User: The target is a peptidase from Nitrososphaerota, possibly just one domain of it, and the binder is a 90-residue minibinder.

Target sequence: MIRRLILSSKHIDELKRFTIDSLPQESCALLLGDINGDDIVVSRIISTKNADKSKTTFSIEPNELFEVYKDAENSGLDIVGIFHSHPAPAKPSTIDIKYMKINPIPWLILSTTNNELIVFLYDNIIRQLELVIN

Starting design: SLEDFFIWVKFFISIKKMTPEQLEKVFNRSYDFLLKKDPSLKKSLDESRAEFEGAKGNLRKAKTALFGFLAKFGAGSPEDLYKIVQEVLQ

In silico complex, binder last:
């Protein structure tokens, strides 16, 4: 049973900076790494760049999707989590819950309103995982 | 949209696990769907078909070619292609 998501402080700083740079748009990233027993260990972040900074809603270009795929494939790592930011408290939205059931890997959510950073996993129910920052 | 991004994550994870037979089924059904929806795409769809057919001898290249195809034609509206992937993997 997965219990912990482990990232470095460098990873957290990277995600927070990416989120600030993306505002007012919500930011999204892939967490790459490995499963080690009950722990998911993140080794790499792939941030998705928004090709149109003039928009307030998230939009990803076909070329960026393809580059993200190739980058992850070349790393030899698995996608072990999804990161995104909310202009709301760091709990899964109704939309998030729908897609957590489809992608039942850790979801790391950063609130841009109160700076909460919480990780969730759908495993028959939505449960919060321990976030470990090294 | 964020929903589209989450669908793309599912594509990514699903394609990595596909057999050569599943890759071909997804490609062919997606090609047929897209051509029916917009016949003016035929030339660009045929270019992608040639790329996929050329890659079929190498599983990693075939997966990359399929993802590139889905990204090119499905980025604005991935939901219909997602349904095709679900049906093939069932």
């Amino acid at each position: 049973m997965i219990r912990r998501l482990i990232l470095s402080s460098k990873h957290i700083d990277e995600l927070k900076r990416f989120t600030i740079d993306s505002l007012p748009q919500e930011s999204c990233a892939l967490l790459l790494g490995d499963i080690n027993g009950d722990d998911i260990v993140v080794s790499r972040i792939i941030s998705t760049k928004n090709a149109d900074k003039s928009k307030t809603t998230f939009s990803i270009e076909p070329n960026e999707l393809f580059e993200v795929y190739k980058d992850a494939e070349n790393s030899g790592l698995d996608i072990v989590g999804i990161f995104h930011s909310h202009p709301a408290p760091a709990k899964p939205s109704t939309i998030d819950i729908k897609y957590m059931k489809i992608n039942p890997i850790p979801w790391l959510i950063l609130s841009t309103t109160n700076n909460e950073l919480i990780v969730f996993l759908y495993d028959n129910i939505i449960r919060q995982l321990e976030l470990v920052i090294n | 949209s964020l929903e589209d991004f989450f669908i793309w994550v599912k594509f990514f994870i699903s394609i990595k696990k596909m057999t050569p037979e599943q890759l071909e089924k997804v490609f062919n059904r997606s090609y047929d769907f897209l051509l029916k929806k917009d016949p003016s795409l035929k030339k660009s769809l045929d270019e992608s078909r040639a790329e996929f057919e050329g890659a079929k001898g190498n599983l990693r290249k075939a997966k990359t070619a399929l993802f590139g195809f889905l990204a090119k034609f499905g980025a604005g509206s991935p939901e219909d292609l997602y349904k095709i992937v679900q049906e093939v993997l069932q």

How does this design sit on the target?

Reply: Mostly through helix 1. The binder's Leu2, Phe5, Phe6 and Val9 cover a largely nonpolar surface that includes target Cys28, Leu30, Phe58, Ile82 and Trp107, while Phe12 reaches target Tyr69. Binder helix 4 lies along the target helix bearing Leu65, Phe66 and Tyr69, and its Arg60 forms a salt bridge with target Glu73. All structures and binding outcomes here are computed, and none has been measured.

User: Taking that as the parent, what happens with Arg60 to His, Phe67 to Ile and Ala75 to Leu?

Reply: Predicted binding is about the same. His60 still touches target Glu73 but loses the salt bridge and a hydrogen bond to Asn74. Ile67 keeps target Tyr69 and gives up Leu65 and Phe66, while Leu75 picks up Leu65. Gains and losses may cancel, and the parent stays.

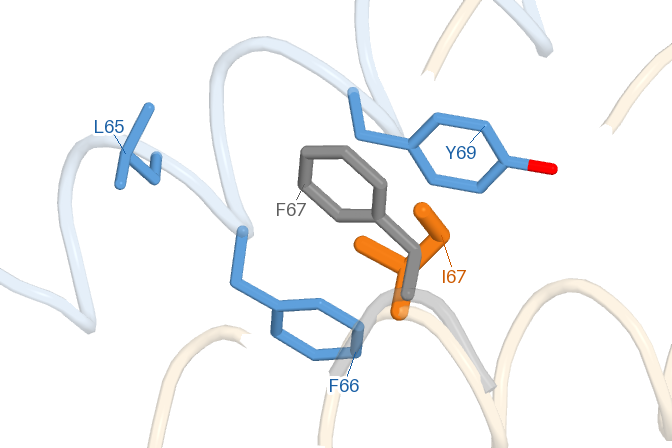
Phe67 to Ile beside target Leu65, Phe66 and Tyr69, with the old side chain gray, the new one orange and target residues blue. Throughout, dashed lines are the polar contacts of just the one model drawn; the text goes by what most predictions agree on, which may be fewer bonds.

User: And Lys63 to Leu with Ala71 to Asp?

Reply: This variant is predicted to weaken binding. Lys63 only grazed target Tyr69, and Leu63 makes no lasting contact. Ala71 rested against target Leu65, whereas Asp71 meets Asn63 and Phe66, and the binder's Thr64 and Phe67 also lose contacts. A carboxylate near nonpolar surface may unsettle helix 4, though either mutation could be responsible.

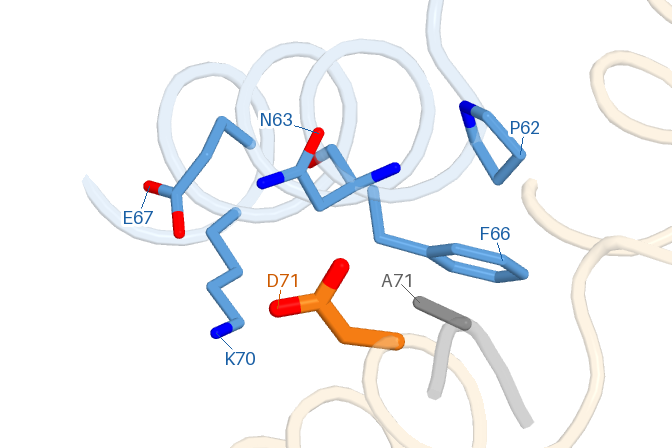
Ala71 to Asp near target Asn63 and Phe66, with the old binder laid onto the new pose.

User: What about Glu3 to Arg, Lys10 to Leu and Phe67 to Arg?

Reply: Together they weaken predicted binding. Arg3 loses target Ile95, and Leu10 cannot make the lysine's hydrogen bond to the backbone of target Ile102. Arg67 gains a hydrogen bond to target Tyr69 but leaves Leu65. The binder's Phe6 also loses its backbone hydrogen bond to target Asn103, so there are several possible causes.

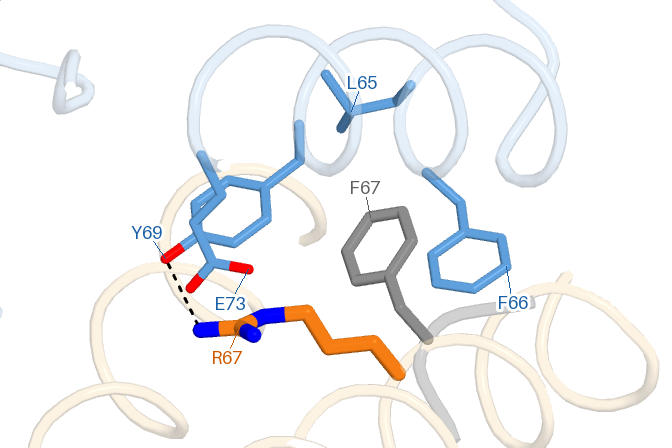
Phe67 to Arg among target Leu65, Phe66, Tyr69 and Glu73.

User: How does Lys10 to Arg with Phe12 to Tyr fare?

Reply: Binding is expected to weaken. Arg10 trades the hydrogen bond to target Ile102 for a backbone one with Asn103. Tyr12 keeps target Tyr69 and Ile79 but loses Ala72. Its hydroxyl may be costly to bury there, although this pair does not isolate that effect.

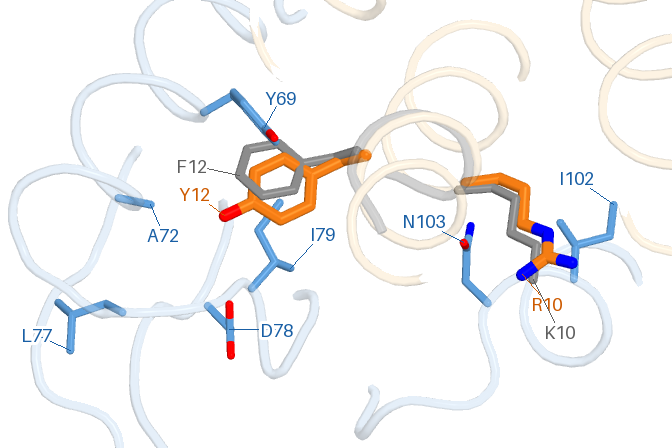
Phe12 to Tyr and Lys10 to Arg, with target Tyr69, Ile79, Ile102 and Asn103.

User: Suppose Phe12 goes to Leu and Ile15 to Leu?

Reply: The prediction hardly moves, and the parent is kept. Leu12 holds target Tyr69 and Ile79, exchanging Ala72 for Leu65 and Phe66. Leu15 settles against Tyr69, which the isoleucine only brushed. With that neighbour, at least, position 12 seems to manage without a ring.

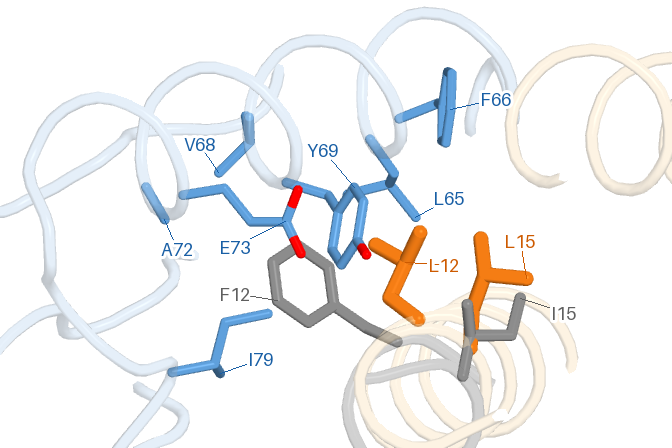
Phe12 to Leu and Ile15 to Leu near target Leu65, Phe66, Tyr69 and Ile79.

User: What does Arg60 to Lys do alone?

Reply: It leaves predicted binding essentially unchanged. Lys60 scarcely reaches target Glu73 and Asn74, so both the salt bridge and the hydrogen bond go. They appear to contribute little, perhaps because water competes well for exposed polar groups. Arg60 stays.

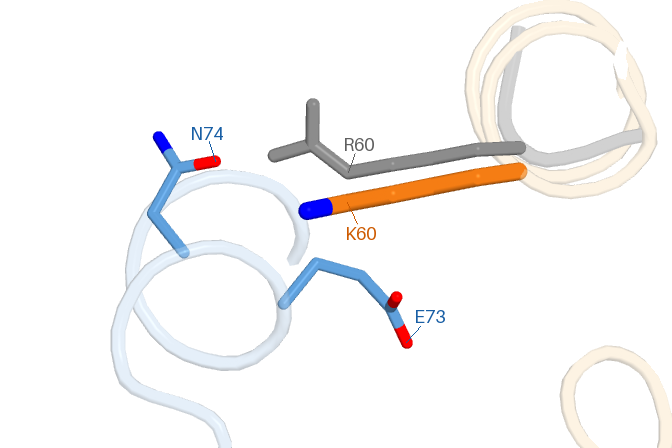
Arg60 to Lys beside target Glu73 and Asn74.

User: And Leu2 to Met?

Reply: No real change in binding is predicted. Met2 keeps the leucine's contacts with target Glu26, Cys28 and Phe58 and adds His84. Either nonpolar chain seems to serve, and the parent retains Leu2.

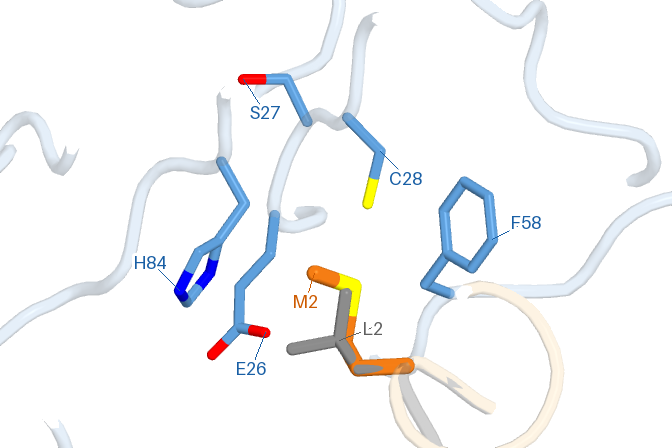
Leu2 to Met among target Glu26, Cys28, Phe58 and His84.

User: What comes of Phe12 to Trp, Phe67 to Arg and Lys72 to Arg?

Reply: Weaker binding is predicted. Trp12 moves from target Ala72 and Ile79 toward Leu65 and Phe66, and the binder's Val9 loses target Ile82. Arg67 gains a hydrogen bond to target Tyr69 and a salt bridge with Glu73, while position 72 stays peripheral. The bulky indole may displace helix 1, but Arg67 is also suspect, having appeared in an earlier setback.

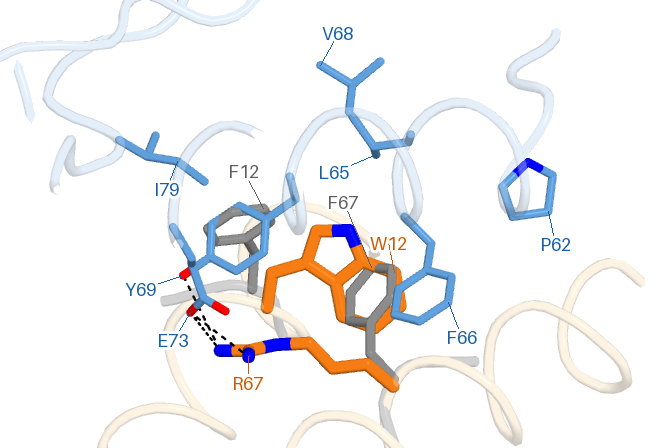
Phe12 to Trp and Phe67 to Arg near target Leu65, Phe66, Tyr69 and Glu73.

User: How about Phe67 to Met by itself?

Reply: It is predicted to strengthen binding, and this variant becomes the parent. Met67 keeps target Phe66 and Tyr69 while releasing Leu65, and the binder's Ile13 gains target Ile79. A flexible, unbranched, nonpolar chain plausibly fits against the target's rings more comfortably than another rigid ring does.

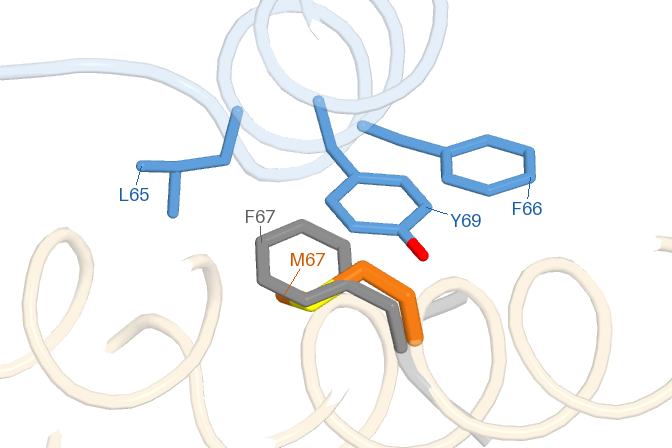
Phe67 to Met beside target Leu65, Phe66 and Tyr69.

User: From that parent, what about Val9 to Ile with Phe12 to Lys?

Reply: Predicted binding weakens sharply, and the binder cannot be placed reliably on the target. In the parent, Val9 touches target Leu30 and Ile82, and Phe12 sits among Leu30, Val68, Tyr69 and Ile79. Burying a charge in that nonpolar pocket is the likelier problem, though there are no trustworthy new contacts to check.

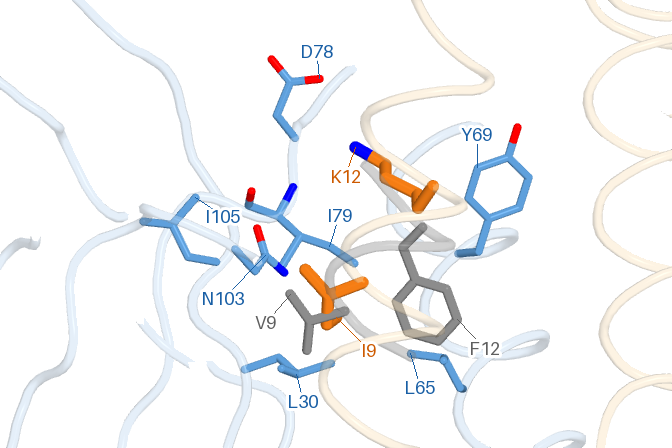
Phe12 to Lys and Val9 to Ile, with target Leu30, Leu65, Tyr69 and Ile79.

User: And Lys10 to Tyr with Val85 to Phe?

Reply: The pair strengthens predicted binding and is carried forward. Tyr10 lies against target Ile102 and has a backbone hydrogen bond with Asn103, replacing the lysine's bond to Ile102. Arg10 made those same contacts in a variant that fared worse, so any benefit may come from the ring's broad face. Position 85 has no consistent target contact before or after, but could act through the binder's fold.

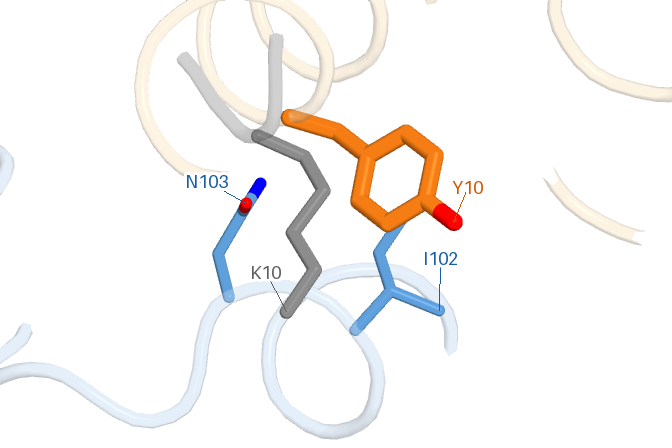
Lys10 to Tyr beside target Ile102 and Asn103.

User: What happens with Ile7 to Trp, Gly68 to Asp and Tyr82 to Thr?

Reply: These are expected to weaken binding. Trp7 adds a hydrogen bond to target Tyr99 and reaches Ile102, but the shorter Thr82 loses the tyrosine's contact with Ile102. Asp68, like the glycine, only skims target Phe66. The binder's Leu2, Phe5 and Trp8 all lose contacts, hinting that helix 1 shifts.

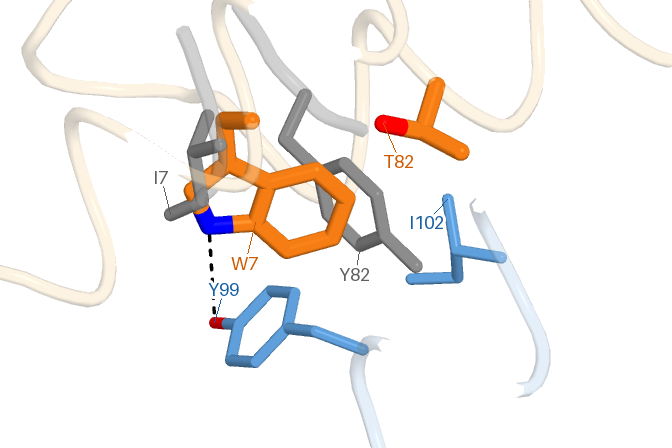
Ile7 to Trp and Tyr82 to Thr near target Tyr99 and Ile102.

User: What about just Gly68 to Ser?

Reply: This too is predicted to weaken binding. Ser68 makes fuller contact with target Phe66 than the glycine did, while the binder's Leu2 loses target His84. There may be little room, or little welcome, for a polar side chain beside that ring, which would also fit the Asp68 variant.

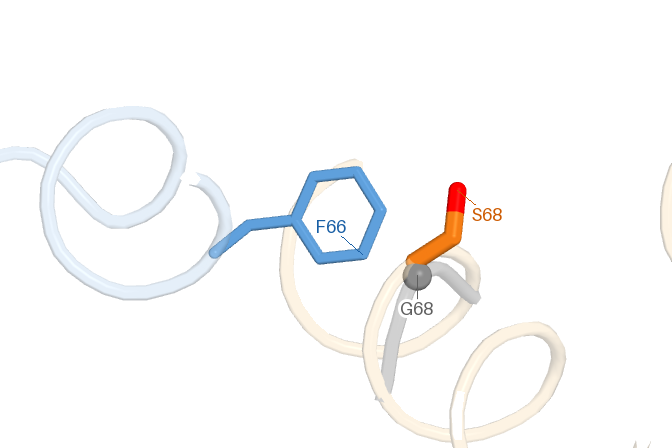
Gly68 to Ser next to target Phe66.

User: How do Trp8 to Thr and Val9 to Ile turn out?

Reply: A large loss of binding is predicted. Trp8 spanned target Ile60, Pro62 and Leu65, whereas Thr8 reaches only Leu65. Ile9 keeps target Ile82 and adds Leu30. Losing the indole's wide nonpolar surface is a natural explanation, but Ile9 has now featured in both severe drops, so it cannot be cleared on this evidence.

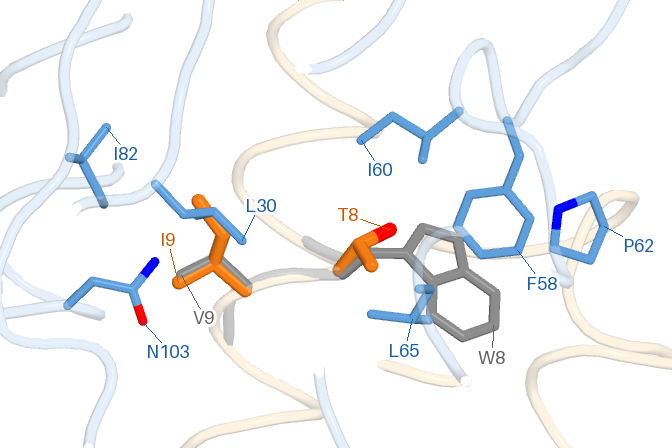
Val9 to Ile and Trp8 to Thr, with target Leu30, Ile60, Pro62, Leu65 and Ile82.

User: And Phe5 to Glu, Phe6 to Ile and Trp8 to Tyr?

Reply: The modelled binding weakens. Glu5 abandons target Cys28, Leu30 and Thr48. Ile6 keeps target Tyr99 and Trp107 but loses His84, and Tyr8 holds only Pro62. The binder's Ser1 also loses its backbone hydrogen bond with target Phe58. Added charge and reduced bulk probably both suit this surface poorly.

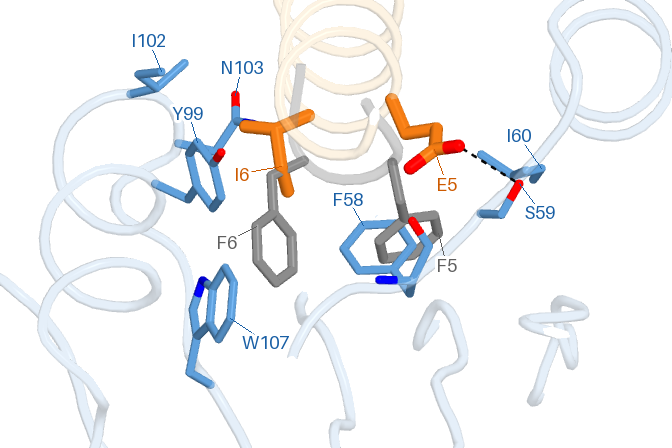
Phe6 to Ile and Phe5 to Glu near target Phe58, Ile60, Tyr99 and Trp107.

User: What about Val9 to Ile, Ile13 to Glu and Thr19 to Asp?

Reply: This combination is predicted to strengthen binding and becomes the parent. Ile9 extends from target Ile82 to Leu30 and Asn103. Position 13 leaves target Ile105, and as glutamate it hydrogen-bonds to Tyr69. Position 19 makes no stable target contact either way. No single mutation can take the credit, but Ile9 is tolerated here, which points to Lys12 and Thr8 as the main causes of the severe drops.

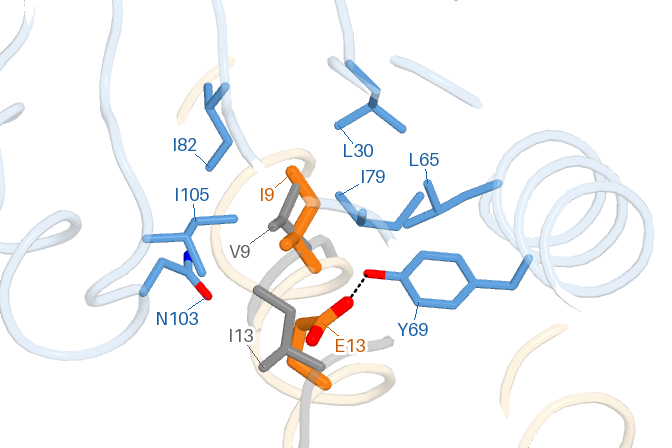
Val9 to Ile and Ile13 to Glu, with target Leu30, Tyr69, Ile82 and Asn103.

User: Which design is best overall?

Reply: That last variant, which carries Ile9, Tyr10, Glu13, Asp19, Met67 and Phe85. It is predicted to bind far more strongly than the starting design, and its interface is modelled with confidence.

Final design: SLEDFFIWIYFFESIKKMDPEQLEKVFNRSYDFLLKKDPSLKKSLDESRAEFEGAKGNLRKAKTALMGFLAKFGAGSPEDLYKIFQEVLQ

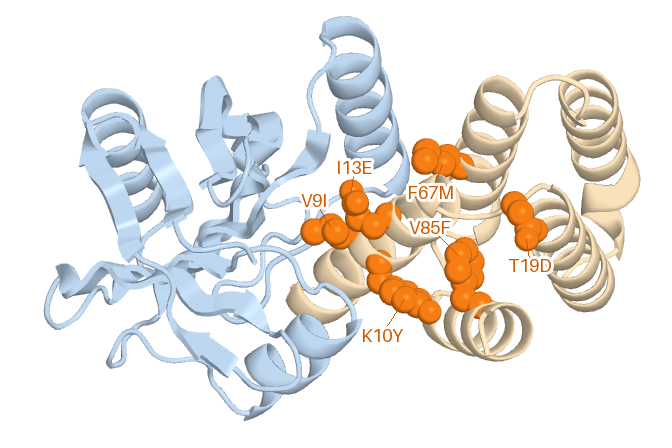
The whole final complex, with the target pale blue, the binder pale orange and side chains that differ from the start as orange spheres.

User: So what does this target want from a binder?

Reply: The predictions favor a helix with a large nonpolar face. On the binder, that means Phe5 against target Cys28, Leu30 and Ile60, Phe6 against Tyr99 and Trp107, Trp8 over Pro62, and valine or isoleucine at position 9 against Ile82. Position 12 suits phenylalanine or leucine beside target Tyr69, and position 2 accepts leucine or methionine. Backbone hydrogen bonds with target Phe58 and Asn103 accompany this face. Tyr10 against target Ile102 and Glu13 bonded to Tyr69 belong to improved variants, though neither is tested alone.

On helix 4, the clearest preferences are methionine at position 67 and glycine at 68, both near target Phe66, while the salt bridge from position 60 seems dispensable. The predictions argue against charge at binder positions 5, 12, 67, 68 and 71, tyrosine or tryptophan at 12, and shrinking Trp8, although that evidence comes from combined mutations. Throughout, nonpolar fit appears to matter more than extra hydrogen bonds or salt bridges.